Side-chain changes in a minibinder against a Bacillota rhodanese domain-containing protein

The binder covers a patch of the target where two short helices and their neighbouring loops present leucines and prolines, bordered by arginines and lysines. The target is a rhodanese domain-containing protein from Bacillota, and the sequence shown may be a single domain of it. The binder is a helical minibinder of 93 residues. All structures and binding outcomes here are computed, and none has been measured.

Target sequence: MKHKKIVFVCTGNTCRSPMAEAALKEELRKRKIRWYSVSSAGLRAKDGAPMSENSRRALQEAGIPVSETFASRRLTPKILSEAYAVVCMTEEQARLLAPAPNVTCMYALAGRDIPDPYGQGTDVYRATLRAIAECMPSVIRGLDIKNEK

Starting binder sequence: SLFEKAIKILEELVKKLAKKPEFRIFAKMLMARYQEEFEKAKANGEDSKEILKEMLENIREILEELKEEGFDPKIVEKLLKEIAKLEEEAEKQ

Predicted complex (target, then binder):
């Protein structure tokens, strides 16, 4: 039985997309929605880097589980081809992958880009996670995520 | 230049990848990205050696994935040899 793969994409896969991955996983768990796997990747990531400390902290403070095994990864043609949906943090990032039919972005689904918090303080990361979490109902609707195969 | 040779490899990939649209998208994305970065580095008087090395690494990753999928082994092997030569030359700069 093969889960539909949802992949969040940002640049480095250490700040935004790991938080989006964790946020959607938690939302699906709360809704008891199965049959989807959630992961993330970066357009310019190196493989194996840890999540940003500020992202990890923001998730913990929000009560969202943080994967102990998280490691960044590069978005690859294989990941793109195998995904049910690729969701970029910004419209600009999605345009780099055009015309891939399974690529969309937070702006298209939820009406807002998720700006890069890199280099900024903890409060910016908290606000970024809040924005991401607020988008998740719209992501679920826009990707037609259902509690069925 | 080494950059121009790397661009020609990506151009050949775009031509050969009609049946592999995801790989074709990545080849085009890399072309656009590195054309912009090389022009920016040139305009700022910055060294482009690390930009070139990153570019070659990304092209190699595309080729290695194509190899794993068994795509046109003669073309992939040829281009991997070309990338190895460019990588060697880039280290000498």
């Amino acid at each position: 039985m093969k889960h539909k793969k949802i992949v969040f994409v940002c640049t480095g896969n250490t700040c935004r997309s790991p938080m989006a991955e964790a946020a959607l996983k938690e939302e699906l768990r709360k809704r008891k929605i199965r049959w989807y796997s959630v992961s993330s990747a970066g357009l310019r990531a190196k493989d194996g880097a840890p999540m940003s400390e500020n992202s990890r902290r923001a998730l913990q403070e929000a009560g969202i589980p943080v994967s102990e095994t998280f490691a960044s990864r590069r978005l690859t043609p294989k990941i793109l081809s195998e995904a049910y949906a690729v969701v970029c943090m910004t419209e600009e990032q999605a345009r780099l992958l055009a015309p891939a039919p399974n690529v969309t972005c937070m702006y298209a689904l939820a009406g807002r880009d998720i700006p890069d918090p890199y280099g900024q303080g903890t409060d910016v990361y908290r606000a970024t996670l809040r924005a991401i979490a607020e988008c998740m109902p719209s992501v679920i609707r826009g990707l037609d995520i259902k509690n069925e195969k | 230049s080494l950059f121009e040779k790397a661009i020609k490899i990506l151009e050949e990939l775009v031509k050969k990848l009609a049946k592999k649209p995801e790989f074709r998208i990545f080849a085009k994305m890399l072309m656009a990205r590195y054309q912009e970065e090389f022009e920016k580095a040139k305009a700022n008087g910055e060294d482009s050696k690390e930009i070139l090395k990153e570019m070659l690494e990304n092209i190699r990753e595309i080729l290695e994935e194509l190899k794993e999928e068994g795509f046109d082994p003669k073309i992939v092997e040829k281009l991997l040899k070309e990338i190895a030569k460019l990588e060697e030359e880039a280290e000498k700069q």

In the starting model, the binder's helix 2 lays E22, F23, I25, F26 and M29 across the largely nonpolar surface around target P77, L80, L96 and L97. Binder R33, E37 and E54 gather at target R44, while E57, E61 and E65 line helix 3 opposite target R74 and T76. Each round alters the current lead, which at first is the starting design, and is compared with it. Changes are always made in the binder.

Round 1. The change is I to L at position 25, in helix 2, where the isoleucine rests against target L97, P99 and A100. The result is a large predicted loss. The variant cannot be placed on the target with confidence, so its contacts are unknown. Leucine is as hydrophobic as isoleucine but branches one carbon farther out, which suggests that shape matters here.

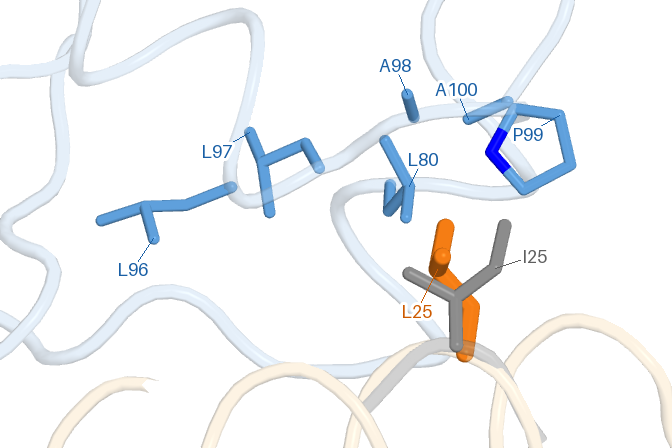
I to L at position 25 near target L97, P99 and A100, with the old side chain in gray, the new one in orange and target residues in blue. Throughout, dashed lines are the polar contacts of just the one model drawn; some don't hold up in repeat predictions, and the text doesn't count them.

Round 2. Y to R at position 34 is combined with E to D at position 65. The tyrosine, in helix 2, only grazes target R44, and the glutamate, in helix 3, lies against target T76. The pair comes out far behind in the prediction, with no reliable binding arrangement. An arginine may be repelled by target R44, and aspartate may be too short, but the two effects cannot be separated.

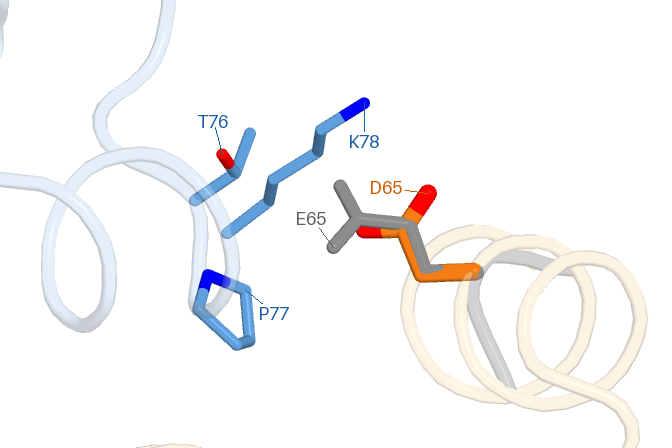
E to D at position 65, with the variant laid onto the earlier design's pose beside target T76, P77 and K78.

Round 3. E to Q at position 65 replaces the acid beside target T76 with an amide of similar size. A large predicted loss follows. The glutamine merely brushes target T76, P77 and K78. Since length is preserved, the negative charge is probably what matters, perhaps because target K78 is close.

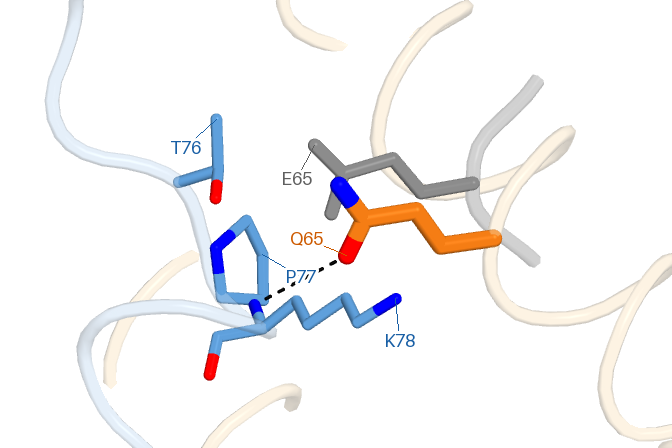
E to Q at position 65, shown with target T76, P77 and K78.

Round 4. This round makes F to M at position 26 and E to T at position 61. The phenylalanine, in helix 2, sits among target L75, T76, P77, L80 and L97, and the glutamate, in helix 3, forms a salt bridge with target R74. The variant falls far behind in the prediction and has no trustworthy pose. It gives up both an aromatic ring and a charge pair, and this round alone cannot apportion the cost.

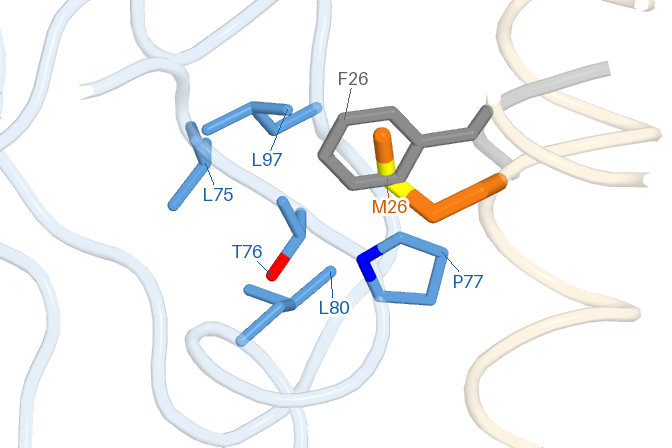
F to M at position 26 among target L75, T76, P77, L80 and L97.

Round 5. E to I at position 65 puts a branched hydrocarbon where the glutamate meets target T76. The predicted loss is large, and the model finds no dependable placement. A nonpolar side chain apparently cannot stand in for the acid at this polar edge.

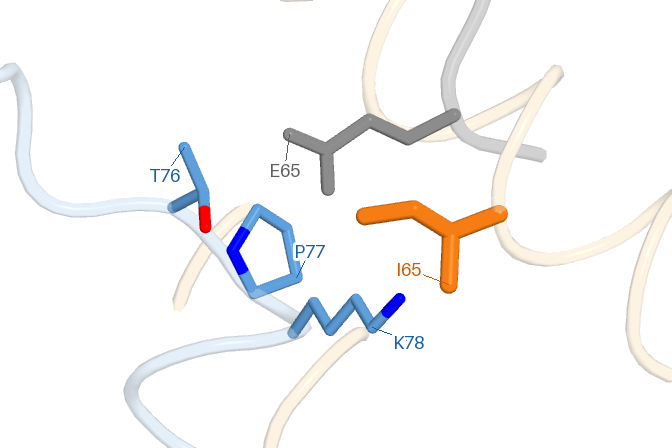
E to I at position 65 next to target T76, P77 and K78.

Round 6. E to D at position 57 comes with R to H at position 60, both in helix 3. The glutamate forms salt bridges with target K46 and R74, while the arginine makes no lasting contact with the target. The pair gives a predicted gain and becomes the current lead. D57 keeps only the bridge to target R74, H60 stays clear of the target, and binder E61 loses its own bridge to R74. The shorter acid may hold R74 in a better position, or removing a positive charge may help near a basic surface, but neither change is isolated.

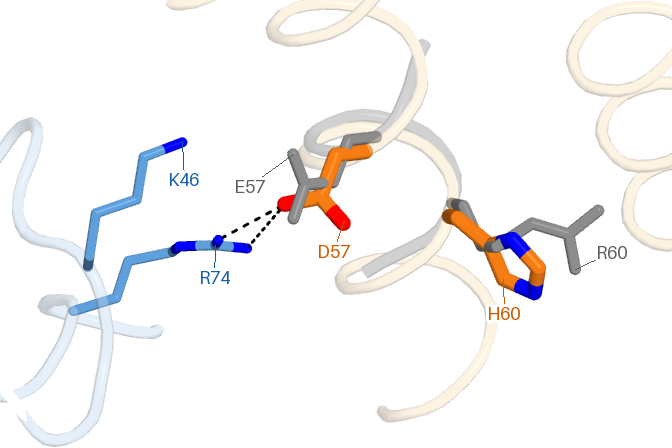
E to D at position 57 and R to H at position 60, with target K46 and R74.

Round 7. D to E at position 57 lengthens the acid that pairs with target R74, and E to K at position 88 alters a helix 4 residue away from the interface. This variant comes out behind in the prediction. Neither new side chain holds a contact with the target. The missing salt bridge is a plausible cause and would favor aspartate at 57, although the charge reversal at 88 may contribute.

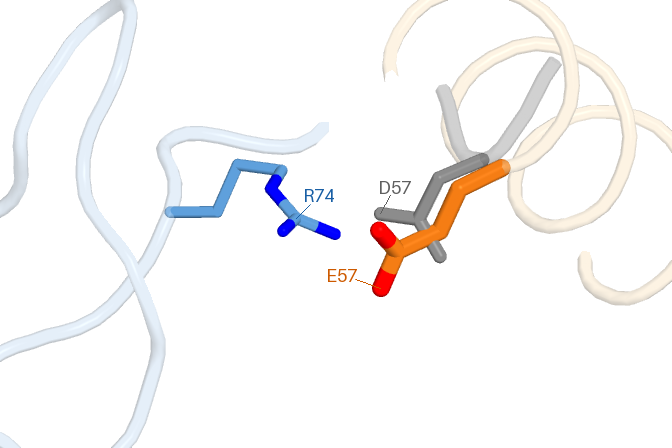
D to E at position 57, shown with target R74.

Round 8. E to Y at position 65 trades the glutamate against target T76 for an aromatic ring with a hydroxyl. The prediction puts the variant far behind, without a credible docked structure. Added bulk and a hydrogen-bonding group do not seem to replace the carboxylate.

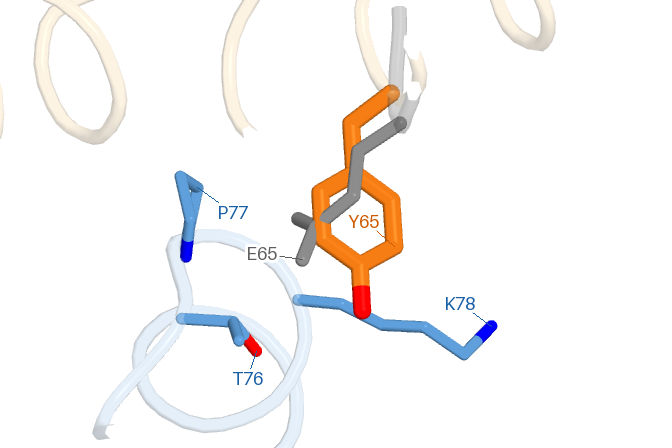
E to Y at position 65 alongside target T76, P77 and K78.

Round 9. With E to V at position 65, the same glutamate beside target T76 gives way to a small, branched residue. The outcome is a large predicted loss, and the binder's position is uncertain. Taken together, the variants at 65 suggest a need for negative charge, and possibly for glutamate's reach as well.

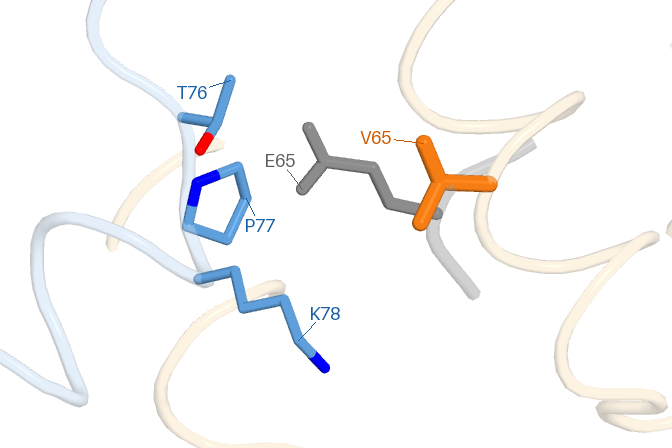
E to V at position 65 facing target T76, P77 and K78.

Round 10. E to T at position 61 is made alone, at a glutamate that in the current lead only skims target R74. It brings a large predicted gain and is carried forward. T61 hydrogen-bonds to target R74 and nestles against target T76. New contacts also appear along helix 3, between binder N58 and target R74, binder I62 and target P77, and binder E65 and target K78. A shorter polar side chain probably lets the helix settle closer. This points to the methionine as the problem in round 4, although that round used a different lead.

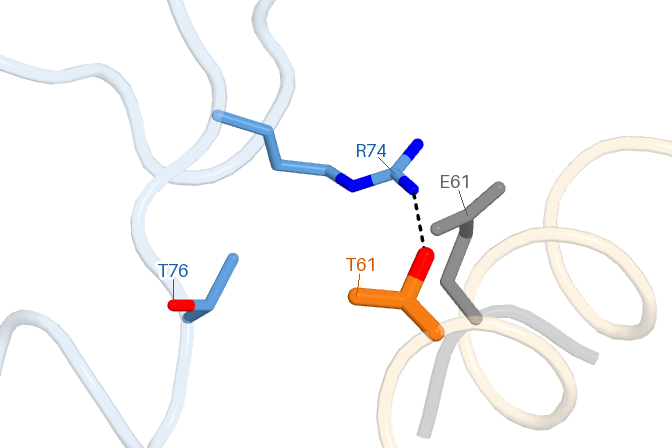
E to T at position 61, with target R74 and T76.

Round 11. R to I at position 33 is paired with E to S at position 54. The arginine, in helix 2, hydrogen-bonds to the backbone of target L43 and lies against target R44 despite their like charges. The glutamate, in helix 3, forms a salt bridge with that R44. Together they yield a predicted loss. I33 touches target L43, R44 and L96, S54 hydrogen-bonds to R44, and binder M29, Y34 and E37 add contacts on the same loop. However, binder F26 leaves target L80 and L97, and binder N58 leaves target R74. The binder seems to shift toward the loop at the expense of its central fit.

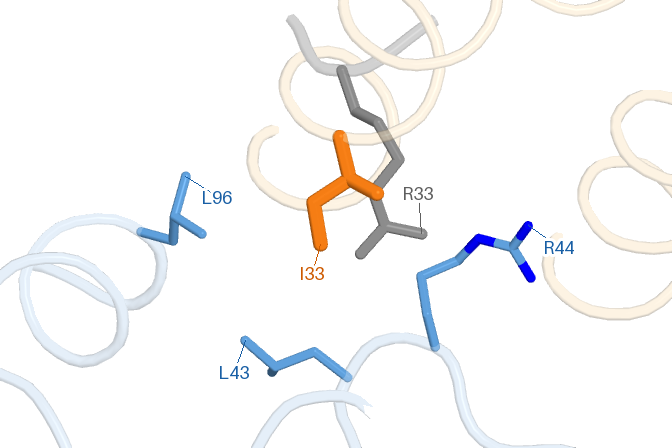
R to I at position 33 near target L43, R44 and L96.

Round 12. E to S at position 54 is now made by itself, replacing the acid that pairs with target R44. The design comes out far behind in the prediction. S54 has no persistent partner, and binder N58 loses touch with target R74, so the salt bridge may steady this end of helix 3. The milder loss in round 11 suggests that I33 partly compensates for the serine.

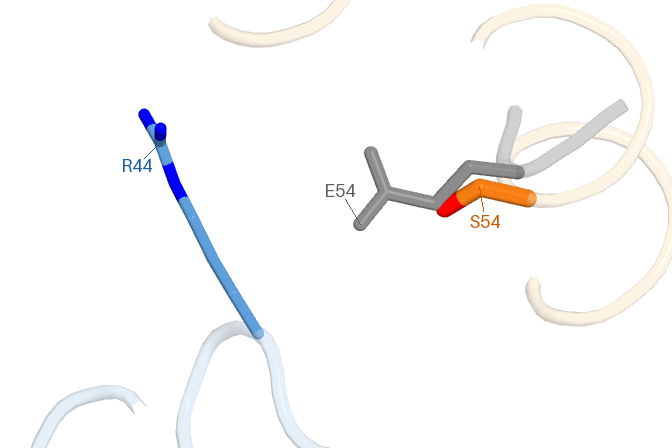
E to S at position 54, shown with target R44.

Round 13. F to L at position 26 places a smaller aliphatic residue where the ring meets target L75, T76, P77, L80 and L97. A large predicted loss results, with no well-defined complex. Leucine probably cannot fill the space as the flat ring does.

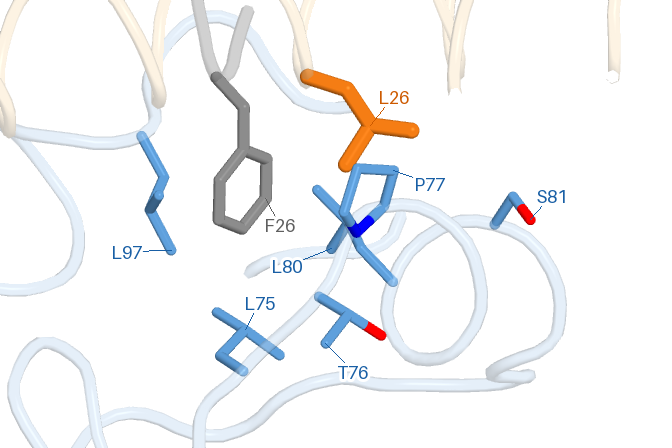
F to L at position 26, surrounded by target L75, T76, P77, L80, S81 and L97.

Round 14. D to N at position 57 swaps the acid bridging to target R74 for its amide. The prediction leaves this variant far behind. N57 still hydrogen-bonds to target R74, but the salt bridge is gone, as is the contact of binder N58 with that arginine. The two side chains are nearly the same size, so charge is the likely difference.

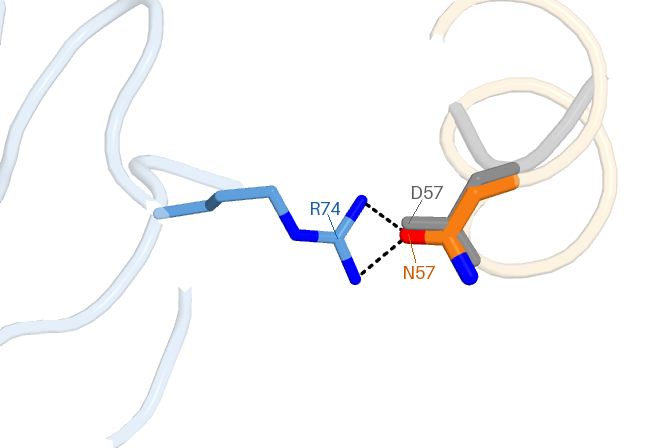
D to N at position 57 beside target R74.

Round 15. R to A at position 33 and E to F at position 37 are both in helix 2. The arginine contacts target R44 and the backbone of target L43, and the glutamate forms a salt bridge with R44. The combination is a large predicted loss, and no pose can be trusted. Removing polar links to this loop is a reasonable explanation, though either change could be responsible.

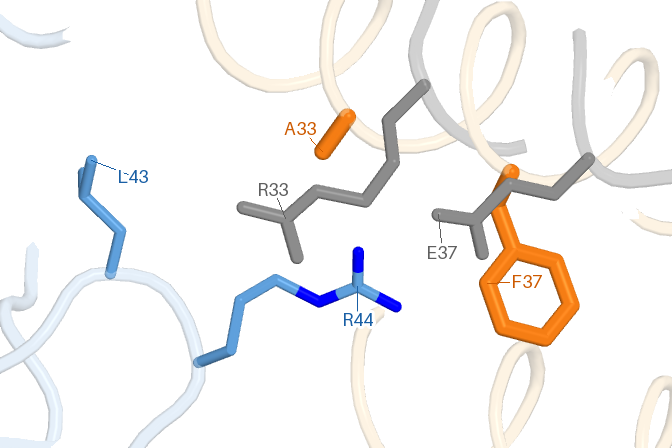
R to A at position 33 and E to F at position 37, with the variant laid onto the earlier design's pose near target L43 and R44.

Round 16. E to S at position 54, the salt-bridge partner of target R44, is joined by D to E at position 72, a binder loop residue that does not engage the target. The variant ends up far behind in the prediction. Neither new residue keeps a target contact, and binder N58 again parts from target R74. This mirrors round 12, so the serine is enough to account for the result.

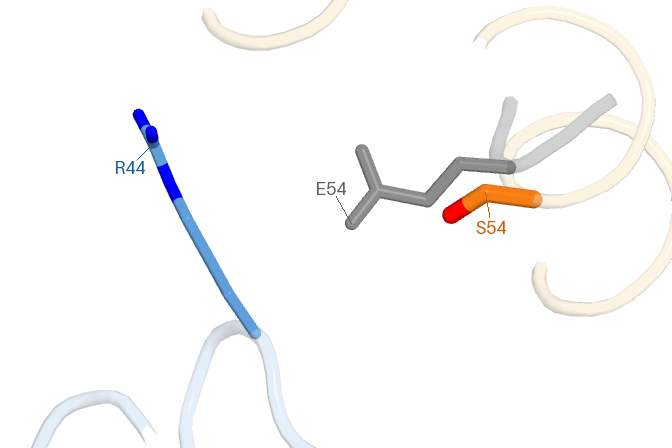
E to S at position 54 opposite target R44.

Round 17. E to Y at position 54 exchanges the acid paired with target R44 for a large aromatic residue. The predicted loss is large. Y54 lies against target R44 and R74 and hydrogen-bonds to the backbone of target A45, but binder F26 loses target L80 and L97, and binder N58 loses target R74. Like serine, tyrosine lacks the charge, and its bulk may also push the binder out of register.

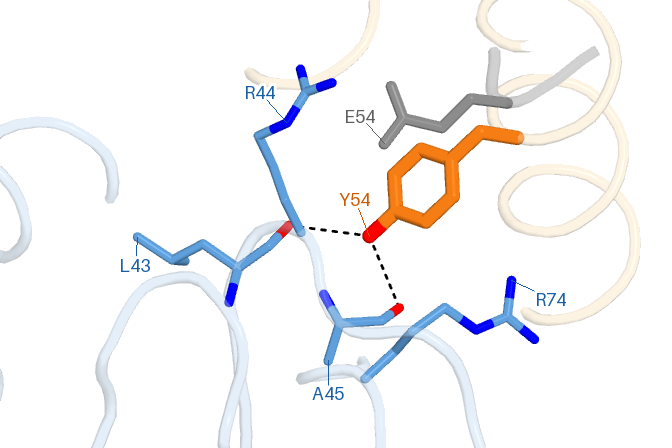
E to Y at position 54 among target L43, R44, A45 and R74.

Round 18. F to W at position 26 enlarges the ring that sits among target L75, T76, P77, L80 and L97. The design comes out far behind in the prediction and has no convincing placement. Since leucine also loses here, the site appears to select for phenylalanine's size and shape.

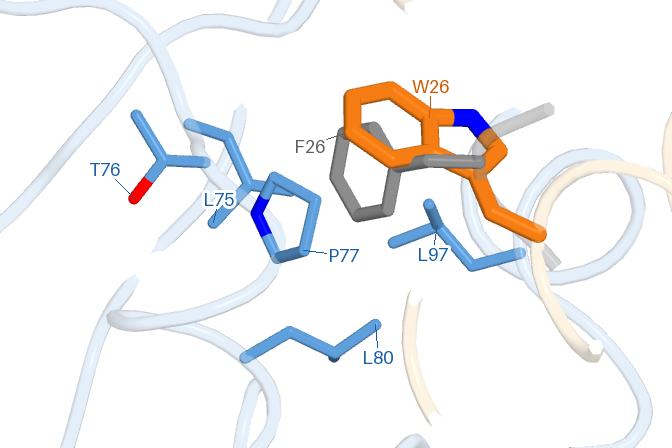
F to W at position 26, with target L75, T76, P77, L80 and L97.

The best design overall is the lead from round 10, which carries E to D at position 57, R to H at position 60 and E to T at position 61. It comes out far ahead of the start in the prediction, and its interface is modelled with confidence. In this model, binder N58 also hydrogen-bonds to target R74, binder E65 hydrogen-bonds to target T76 and the backbone of K78, and binder E68 forms a salt bridge with target K78.

Final binder sequence: SLFEKAIKILEELVKKLAKKPEFRIFAKMLMARYQEEFEKAKANGEDSKEILKEMLDNIHTILEELKEEGFDPKIVEKLLKEIAKLEEEAEKQ

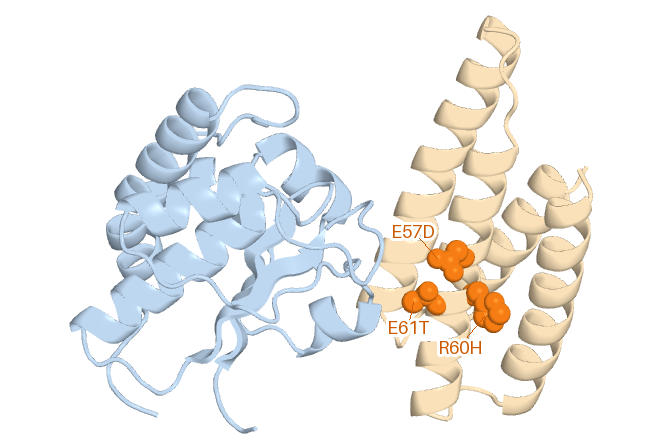
The whole final complex, with the target in pale blue, the binder in pale orange and side chains that differ from the start as orange spheres.

Against this target, the predictions favor a closely fitted hydrophobic centre with acids around it. The centre needs phenylalanine at binder position 26, against target L75 to L80 and L97, and isoleucine at 25, against target L97, P99 and A100. The rim favors glutamate at 54 for target R44, aspartate at 57 for target R74, and glutamate at 65 for target T76 and K78. Position 61 prefers the short, polar threonine to glutamate. Binder R33 and E37 are reasonable to keep and H60 is part of the best design, but none was changed alone. The predictions argue against resizing the central ring, shifting the branch at 25, neutralizing the acids at 54, 57 or 65, and adding peripheral contacts that draw binder F26 off the target's leucines.